# Substitutions in a minibinder, side chain by side chain

The target was the organic solvent tolerance-like N-terminal domain-containing protein from Bacillota.

Target sequence: MPGVVIASPFPFPDHEATTNVVVYQEQDTEDQGPISTVLYDGPAIYDEKAKIVYNKDSKQISLSGMLIIHGDVQALEGKTAFQGFVLIGEEKKQIYTVRKPKLLGVIYSTEIDLL

Starting binder: MSEEERREVARKLKEFLRLLEEYRDVAKGVGGGLSEEQRERELRELERRIMAVIESVANERARIQFWLLIPKVRSQ

Co-folded model of the target and the binder:
């Protein structure tokens, strides 16, 4: 029974997702500067909590917060090296990493750590 | 957060984790002996209880931490 596993029923707290965000990717051009592609435009849970994490070289990375989006933002595939950004109000934040935790085999949410 | 608030959140976290573990076990069929109908009923009841614990936490940042734990997989 593909895709209809019990894990899909646990509800996501959409009422906590009160922050509107635009997730986008920039690509440089030779002529016109960077071009932006929108990957997601909608509500998210925005946890504005500073956090220290460590990269593969054991160096400290200071995160400014995290976003949690309902479900699977498919255009955002867990890449940490592409030029990804999030616009929150007028603030541009750079994406550090993306996680897509699963609940019983189904992607429950898309988590985005912000620099 | 005050010390009193921290103790309250800690108590609620213990109950939340107990319920979440039970939810995951029932969903995977651990323990057997339940019909499919009984399992679905048990899952809905556990869902309601888990959501009630989270919603009883007044501090928004603490509630977010509870929600972050819903999809976490235990080590292994």
């Amino acid at each position: 029974m593909p895709g209809v596993v019990i894990a899909s029923p646990f509800p996501f707290p959409d009422h906590e997702a009160t922050t509107n965000v635009v997730v986008y990717q920039e690509q440089d051009t030779e002529d016109q500067g960077p071009i932006s592609t929108v990957l997601y435009d909608g509500p998210a849970i925005y946890d504005e909590k500073a956090k220290i994490v460590y990269n593969k070289d054991s160096k400290q990375i200071s995160l400014s917060g995290m976003l949690i989006i309902h479900g699977d933002v498919q255009a955002l595939e867990g890449k940490t090296a592409f030029q990804g950004f999030v616009l929150i109000g007028e603030e541009k934040k750079q994406i550090y990493t993306v996680r897509k935790p699963k609940l019983l085999g189904v992607i429950y949410s898309t988590e985005i750590d912000l620099l | 957060m005050s010390e009193e608030e921290r103790r309250e959140v800690a108590r609620k976290l213990k109950e939340f984790l107990r319920l979440l573990e039970e939810y995951r076990d029932v969903a995977k069929g651990v323990g057997g002996g339940l019909s499919e109908e009984q399992r679905e009923r048990e899952l809905r009841e556990l869902e309601r209880r888990i959501m009630a614990v989270i919603e009883s936490v007044a501090n928004e940042r603490a509630r977010i931490q509870f929600w972050l734990l819903i999809p976490k997989v235990r080590s292994q």

Every structure was computer-generated, and the effects on binding were predicted from those models, not measured.

## The third helix and the target's E16

The first step was R63T, in the binder's third helix, and the modelled interface deteriorated sharply. R63 had formed a salt bridge with the target's E16, whereas the threonine variant could not be placed reliably on the target. A short, neutral side chain presumably could not replace that charge pair. The starting design remained the reference, the best design so far.

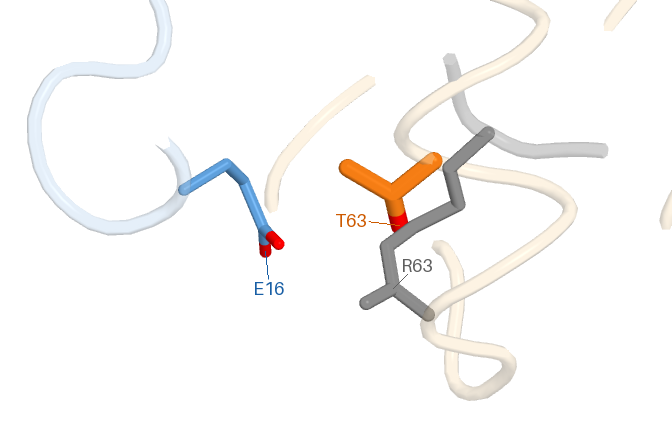
R63T beside the target's E16, with the old side chain in gray, the new one in orange and the target in blue. Throughout, dashed lines are the polar contacts of just the one model drawn; the text goes by what most predictions agree on, which may be fewer bonds.

At the same position, R63I also made the modelled interface much worse. Again no dependable binding arrangement emerged. Isoleucine offers more hydrocarbon than threonine, but it too lacks the reach and charge that probably suited arginine to the target's E16. R63 stayed.

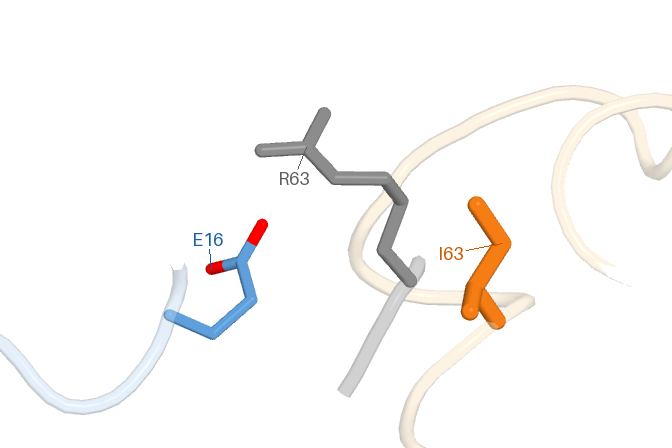
R63I, shown with the target's E16.

One turn earlier in that helix came E60R, and the modelled interface improved greatly. The binder's glutamate had held a negative charge near the target's E16. Arginine formed a salt bridge with that residue and a hydrogen bond to its backbone, so the gain plausibly came from turning repulsion into attraction. Elsewhere, the binder's K72 paired with the target's E111, while also approaching the positive R99 of the target. This became the reference.

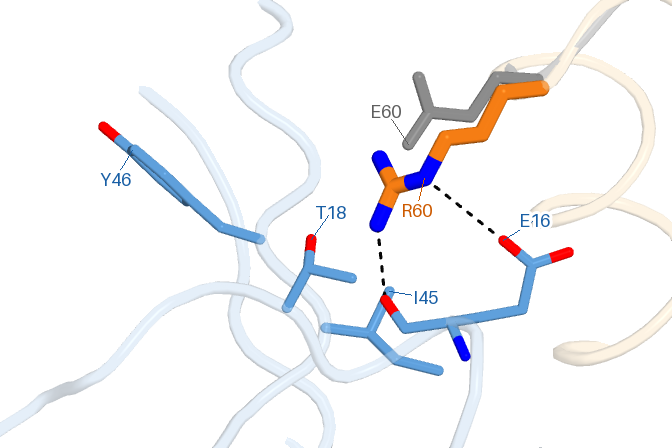
E60R with target residues E16, T18, I45 and Y46.

## The target's hydrophobic loops

With W67L, further along the third helix, the modelled interface improved. Tryptophan had rested against the target's F10 and P13; leucine kept P13 and met F12, I68 and Y108 in place of F10. The smaller side chain may have settled better into this nonpolar patch.

Other contacts shifted too. The binder's M51 traded the target's F10 for F12 and P13, and the binder's Y23 reached the target's L104. Hydrogen bonds were lost from binder R60 to the target's E16 backbone and from binder Q65 to target D47. W67L was carried forward.

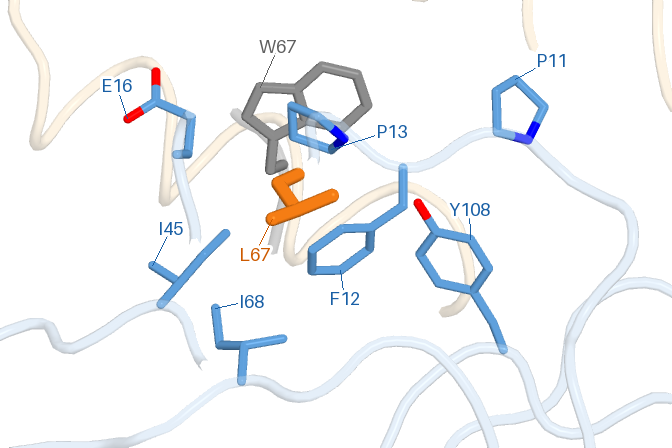
W67L among target residues P11, F12, P13, E16, I45, I68 and Y108.

The next step, R24N in the first helix, brought a large deterioration. Both arginine and asparagine only grazed the target's L103 and L104, so the contacts did not explain the result. The reference kept R24.

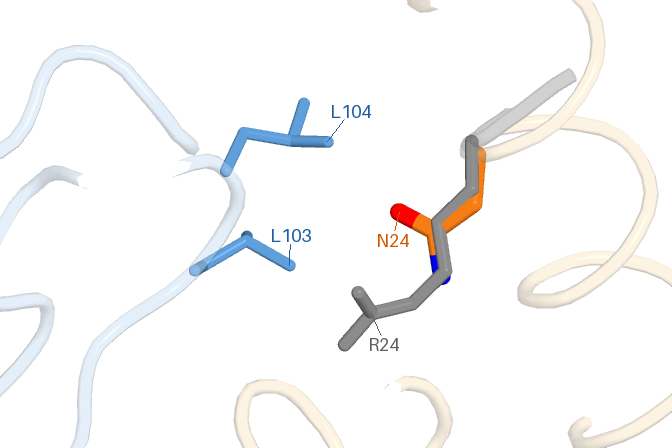
R24N near the target's L103 and L104.

In the second helix, M51Y caused the modelled interface to deteriorate severely. Methionine had lain along the target's P11, F12 and P13, and with tyrosine the binder's placement became uncertain. A flexible chain can follow the contour of a loop, where a rigid ring with a polar tip may not have fitted. Methionine was retained.

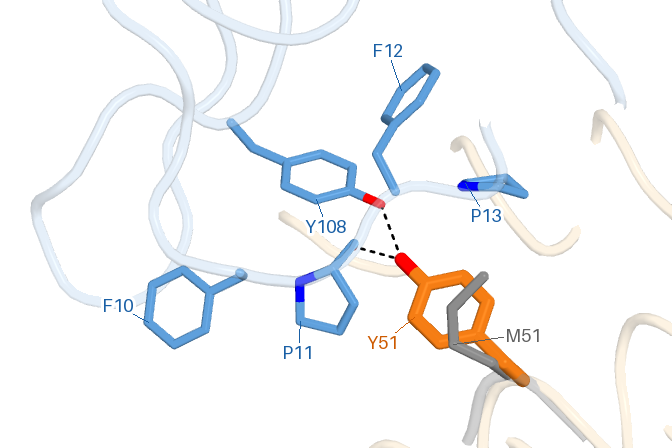
M51Y with the target's F10, P11, F12, P13 and Y108.

Back in the third helix, L67P left the modelled interface far worse. Leucine had touched the target's F12, P13, I68 and Y108, while the proline variant gave no trustworthy complex. Proline lacks the backbone hydrogen that a helix uses for bonding, so it probably disturbed the helix as well as removing packing surface. L67 stayed.

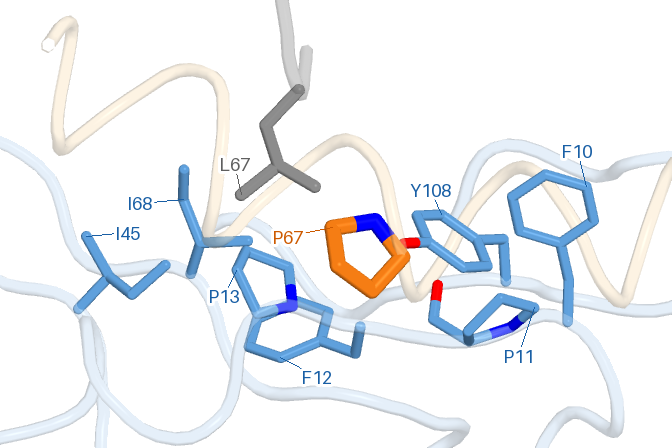
L67P laid onto the earlier design's pose, with target residues including F12, P13, I68 and Y108.

## Around the target's H15 and E16

R63K left the modelled interface essentially unchanged. Lysine preserved the salt bridge to the target's E16 and also lay against that residue. Set beside threonine and isoleucine, this suggested that the position needed a long, positive side chain, though not arginine specifically. The reference kept R63.

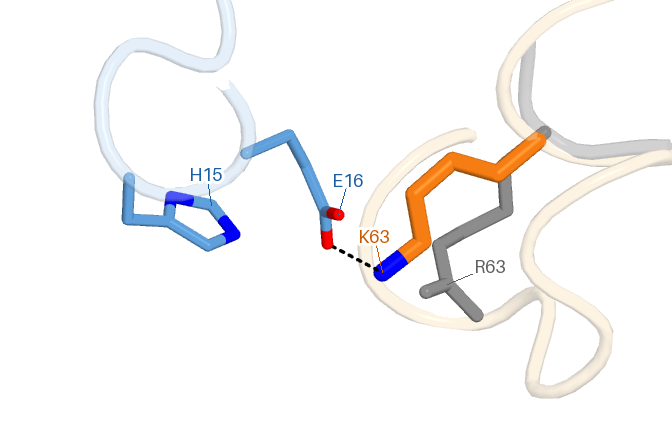
R63K beside the target's H15 and E16.

Nor did E55G, in the second helix, make an appreciable difference. Glutamate had touched and hydrogen-bonded to the target's H15, but it also sat near the negative E16 next to it. Glycine made no lasting contact, and the binder's R63 gained packing against E16. Losing an attraction and a repulsion together may have balanced out. The substitution was not kept.

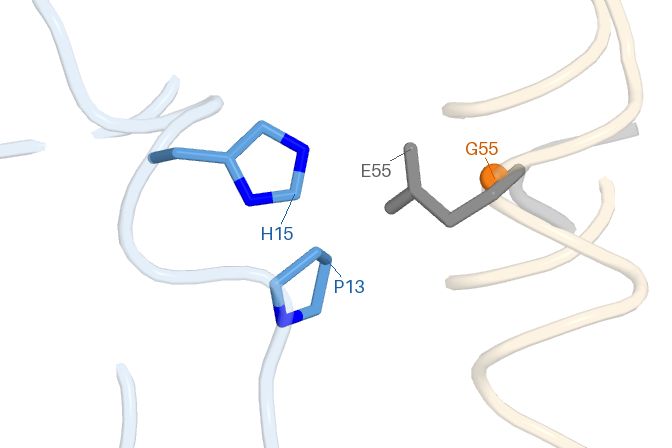
E55G with the target's P13 and H15.

When the third helix received R60I, the modelled interface deteriorated steeply. In the reference, R60 formed a salt bridge with the target's E16 and a hydrogen bond to the backbone of the target's Y46. Isoleucine can do neither, which may be why this variant had no well-defined position on the target. R60 remained.

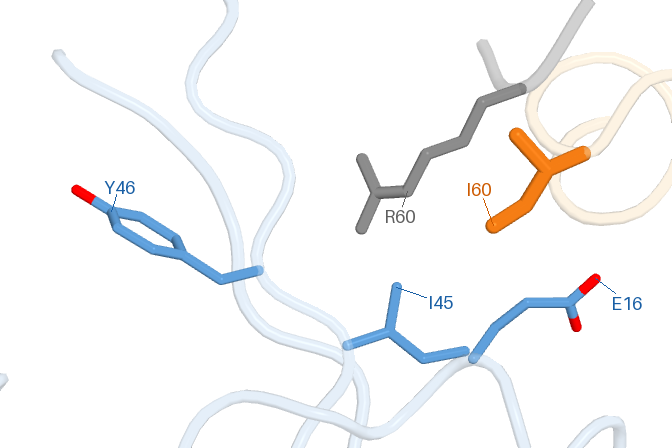
R60I with target residues E16, I45 and Y46.

I54R, in the second helix, improved the modelled interface. Isoleucine had made no consistent contact, whereas arginine lay against the target's P13 and formed a salt bridge with its E16. The longer side chain apparently brought an unused position into play. Meanwhile, binder R60 lost its own bridge to E16, and binder K28 and M51 lost contact with the target's L104 and F12, respectively. This variant became the reference.

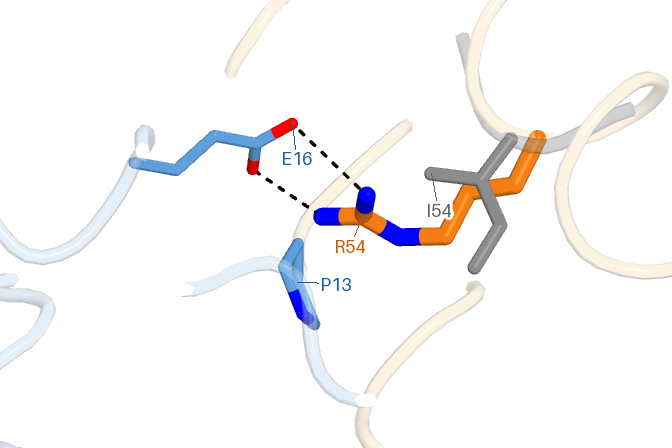
I54R beside the target's P13 and E16.

## The target's loop at L103 and L104

Near the end of the third helix came R74I, and the modelled interface improved. Arginine had found no stable partner on the target. Isoleucine nestled against the target's F10, L103 and L104, nonpolar neighbours that likely suited it better than a charged group. The binder's S75 also gained hydrogen bonds to the target's backbone at K102 and L104, although binder Y23 and I70 drew away from target L104 and Y108, respectively. R74I joined the reference.

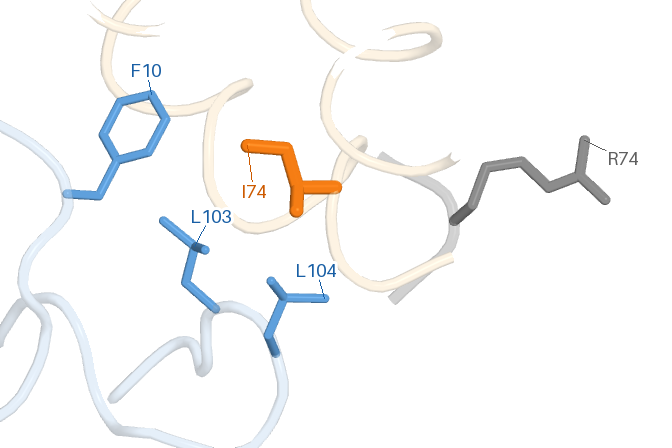
R74I with the target's F10, L103 and L104, the old binder laid onto the new pose.

## The second helix and its neighbours

After E55D, the modelled interface was about as good as before. The shorter aspartate lost the hydrogen bond to the target's H15 while keeping a negative charge near its E16. That hydrogen bond therefore seemed to contribute little. E55 stayed.

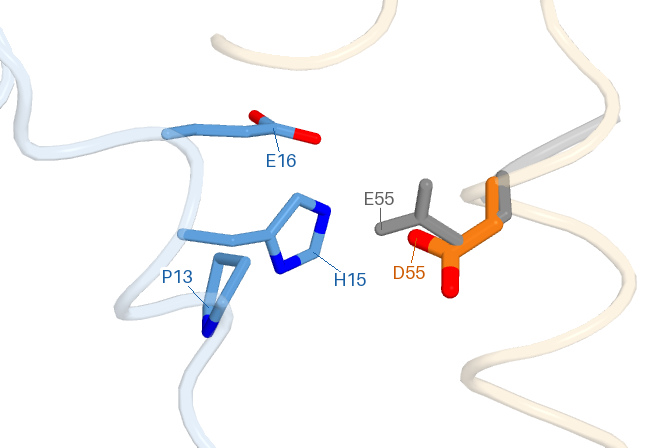
E55D with target residues P13, H15 and E16.

Over in the first helix, V26Y neither improved nor worsened the modelled interface noticeably. Neither valine nor tyrosine engaged the target in a sustained way, so the larger ring presumably had nothing there to rest on. The reference was unchanged.

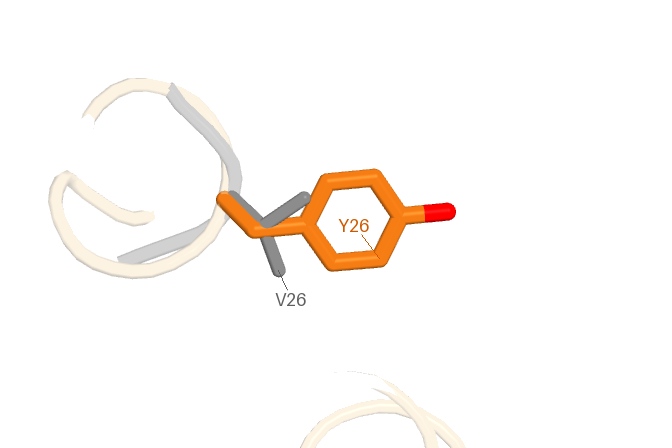
V26Y, with no target residue close enough to be drawn.

The following step, R54F, held the modelled interface level. Phenylalanine gave up the salt bridge but packed against the target's P13 and E16, and the binder's I70 regained the target's Y108. Arginine and phenylalanine both reached P13 where isoleucine had not, suggesting that reach mattered more than charge here. R54 was retained.

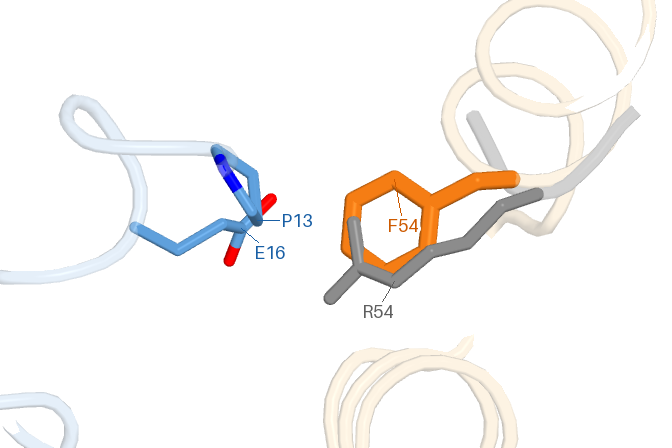
R54F beside the target's P13 and E16.

R48E reversed a charge in the second helix, with little effect on the modelled interface. Neither side chain kept up any contact with the target, which probably explained the tolerance. The substitution was set aside.

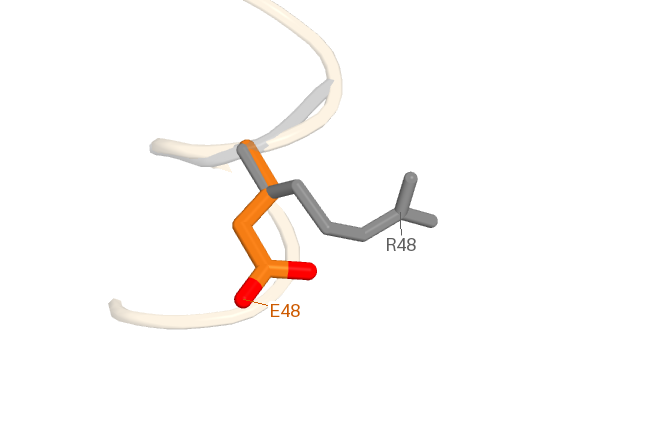
R48E, with no target residue near enough to show.

In the third helix, I64L gave a modelled interface comparable to the reference. Isoleucine had touched the target's I45 and D47, and leucine touched its D47 and I68. Exchanging one nonpolar neighbour for another looked like an even trade, and I64 stayed.

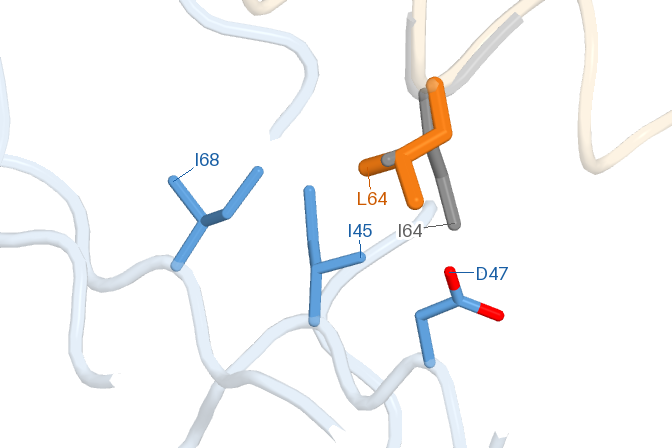
I64L among the target's I45, D47 and I68.

The modelled interface also held steady with E47S, in the second helix. Serine met the target's F10 and P11 just as glutamate had, and the binder's M51 picked up contact with F10. Neither length nor negative charge seemed necessary here. The reference kept E47.

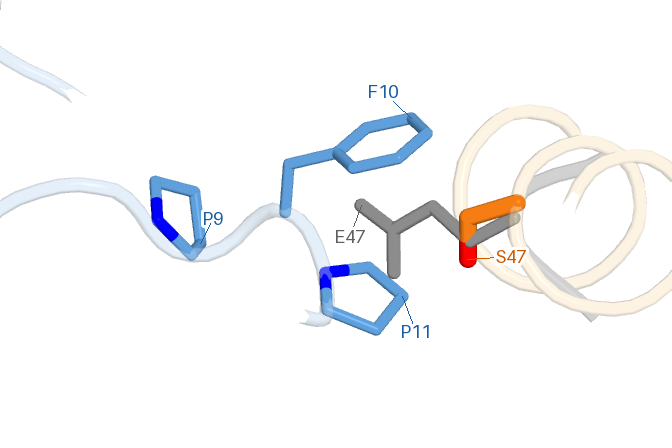
E47S with the target's P9, F10 and P11.

E55L produced no clear change in the modelled interface. Leucine only brushed the target's H15, giving up the hydrogen bond along with the like charge near the target's E16. As with glycine and aspartate, the side chain here appeared to matter little, and the substitution was not adopted.

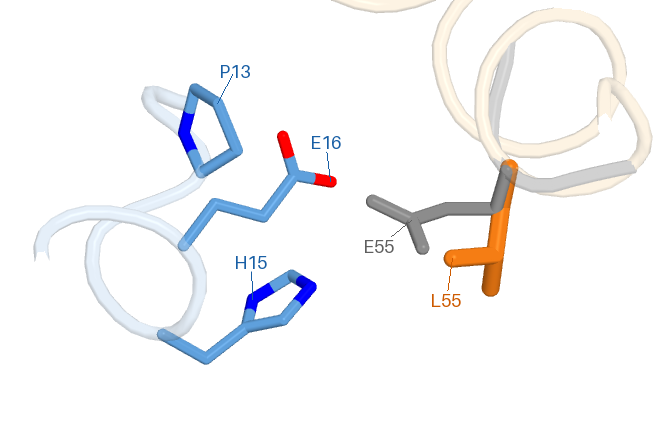
E55L near the target's P13, H15 and E16.

## The whole interface

The best design of the series carried I54R/E60R/W67L/R74I. Its modelled interface was far better than that of the start and was predicted with confidence.

Final binder: MSEEERREVARKLKEFLRLLEEYRDVAKGVGGGLSEEQRERELRELERRIMAVRESVANRRARIQFLLLIPKVISQ

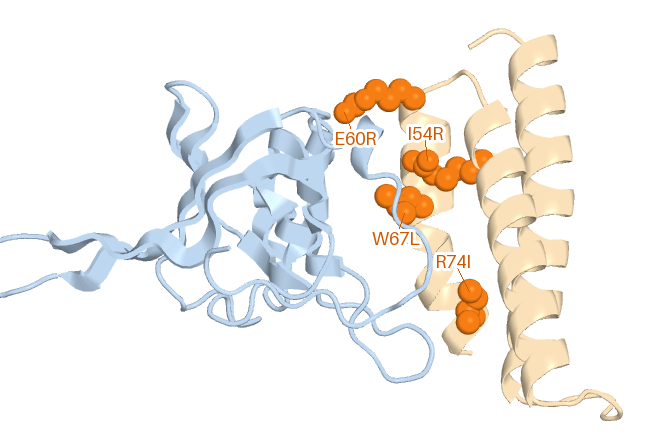
The final complex, with the target in pale blue, the binder in pale orange and side chains that differ from the start as orange spheres.

So what did this target want from a binder? Near the target's E16, the predictions favored long, positive side chains: arginine or lysine at binder position 63, and arginine at 60, which in the final design bonded to the target's Y46 backbone. At binder position 54, they favored a side chain that reached the target's P13, whether arginine or phenylalanine.

Against the target's hydrophobic loops, they favored nonpolar side chains of moderate size. The binder's M51 lay along target P11 and P13, its L67 sat among target F12, P13, I68 and Y108, and its I74 met target F10, L103 and L104. Binder positions 26, 47, 48, 55 and 64 tolerated the substitutions tried.

The predictions argued against threonine or isoleucine at binder position 63, glutamate or isoleucine at 60, tyrosine at 51, proline at 67 and, for reasons the contacts did not reveal, asparagine at 24. Overall, they favored positive charge near the target's E16 and well-fitting hydrocarbon, more than sheer bulk, against its loops.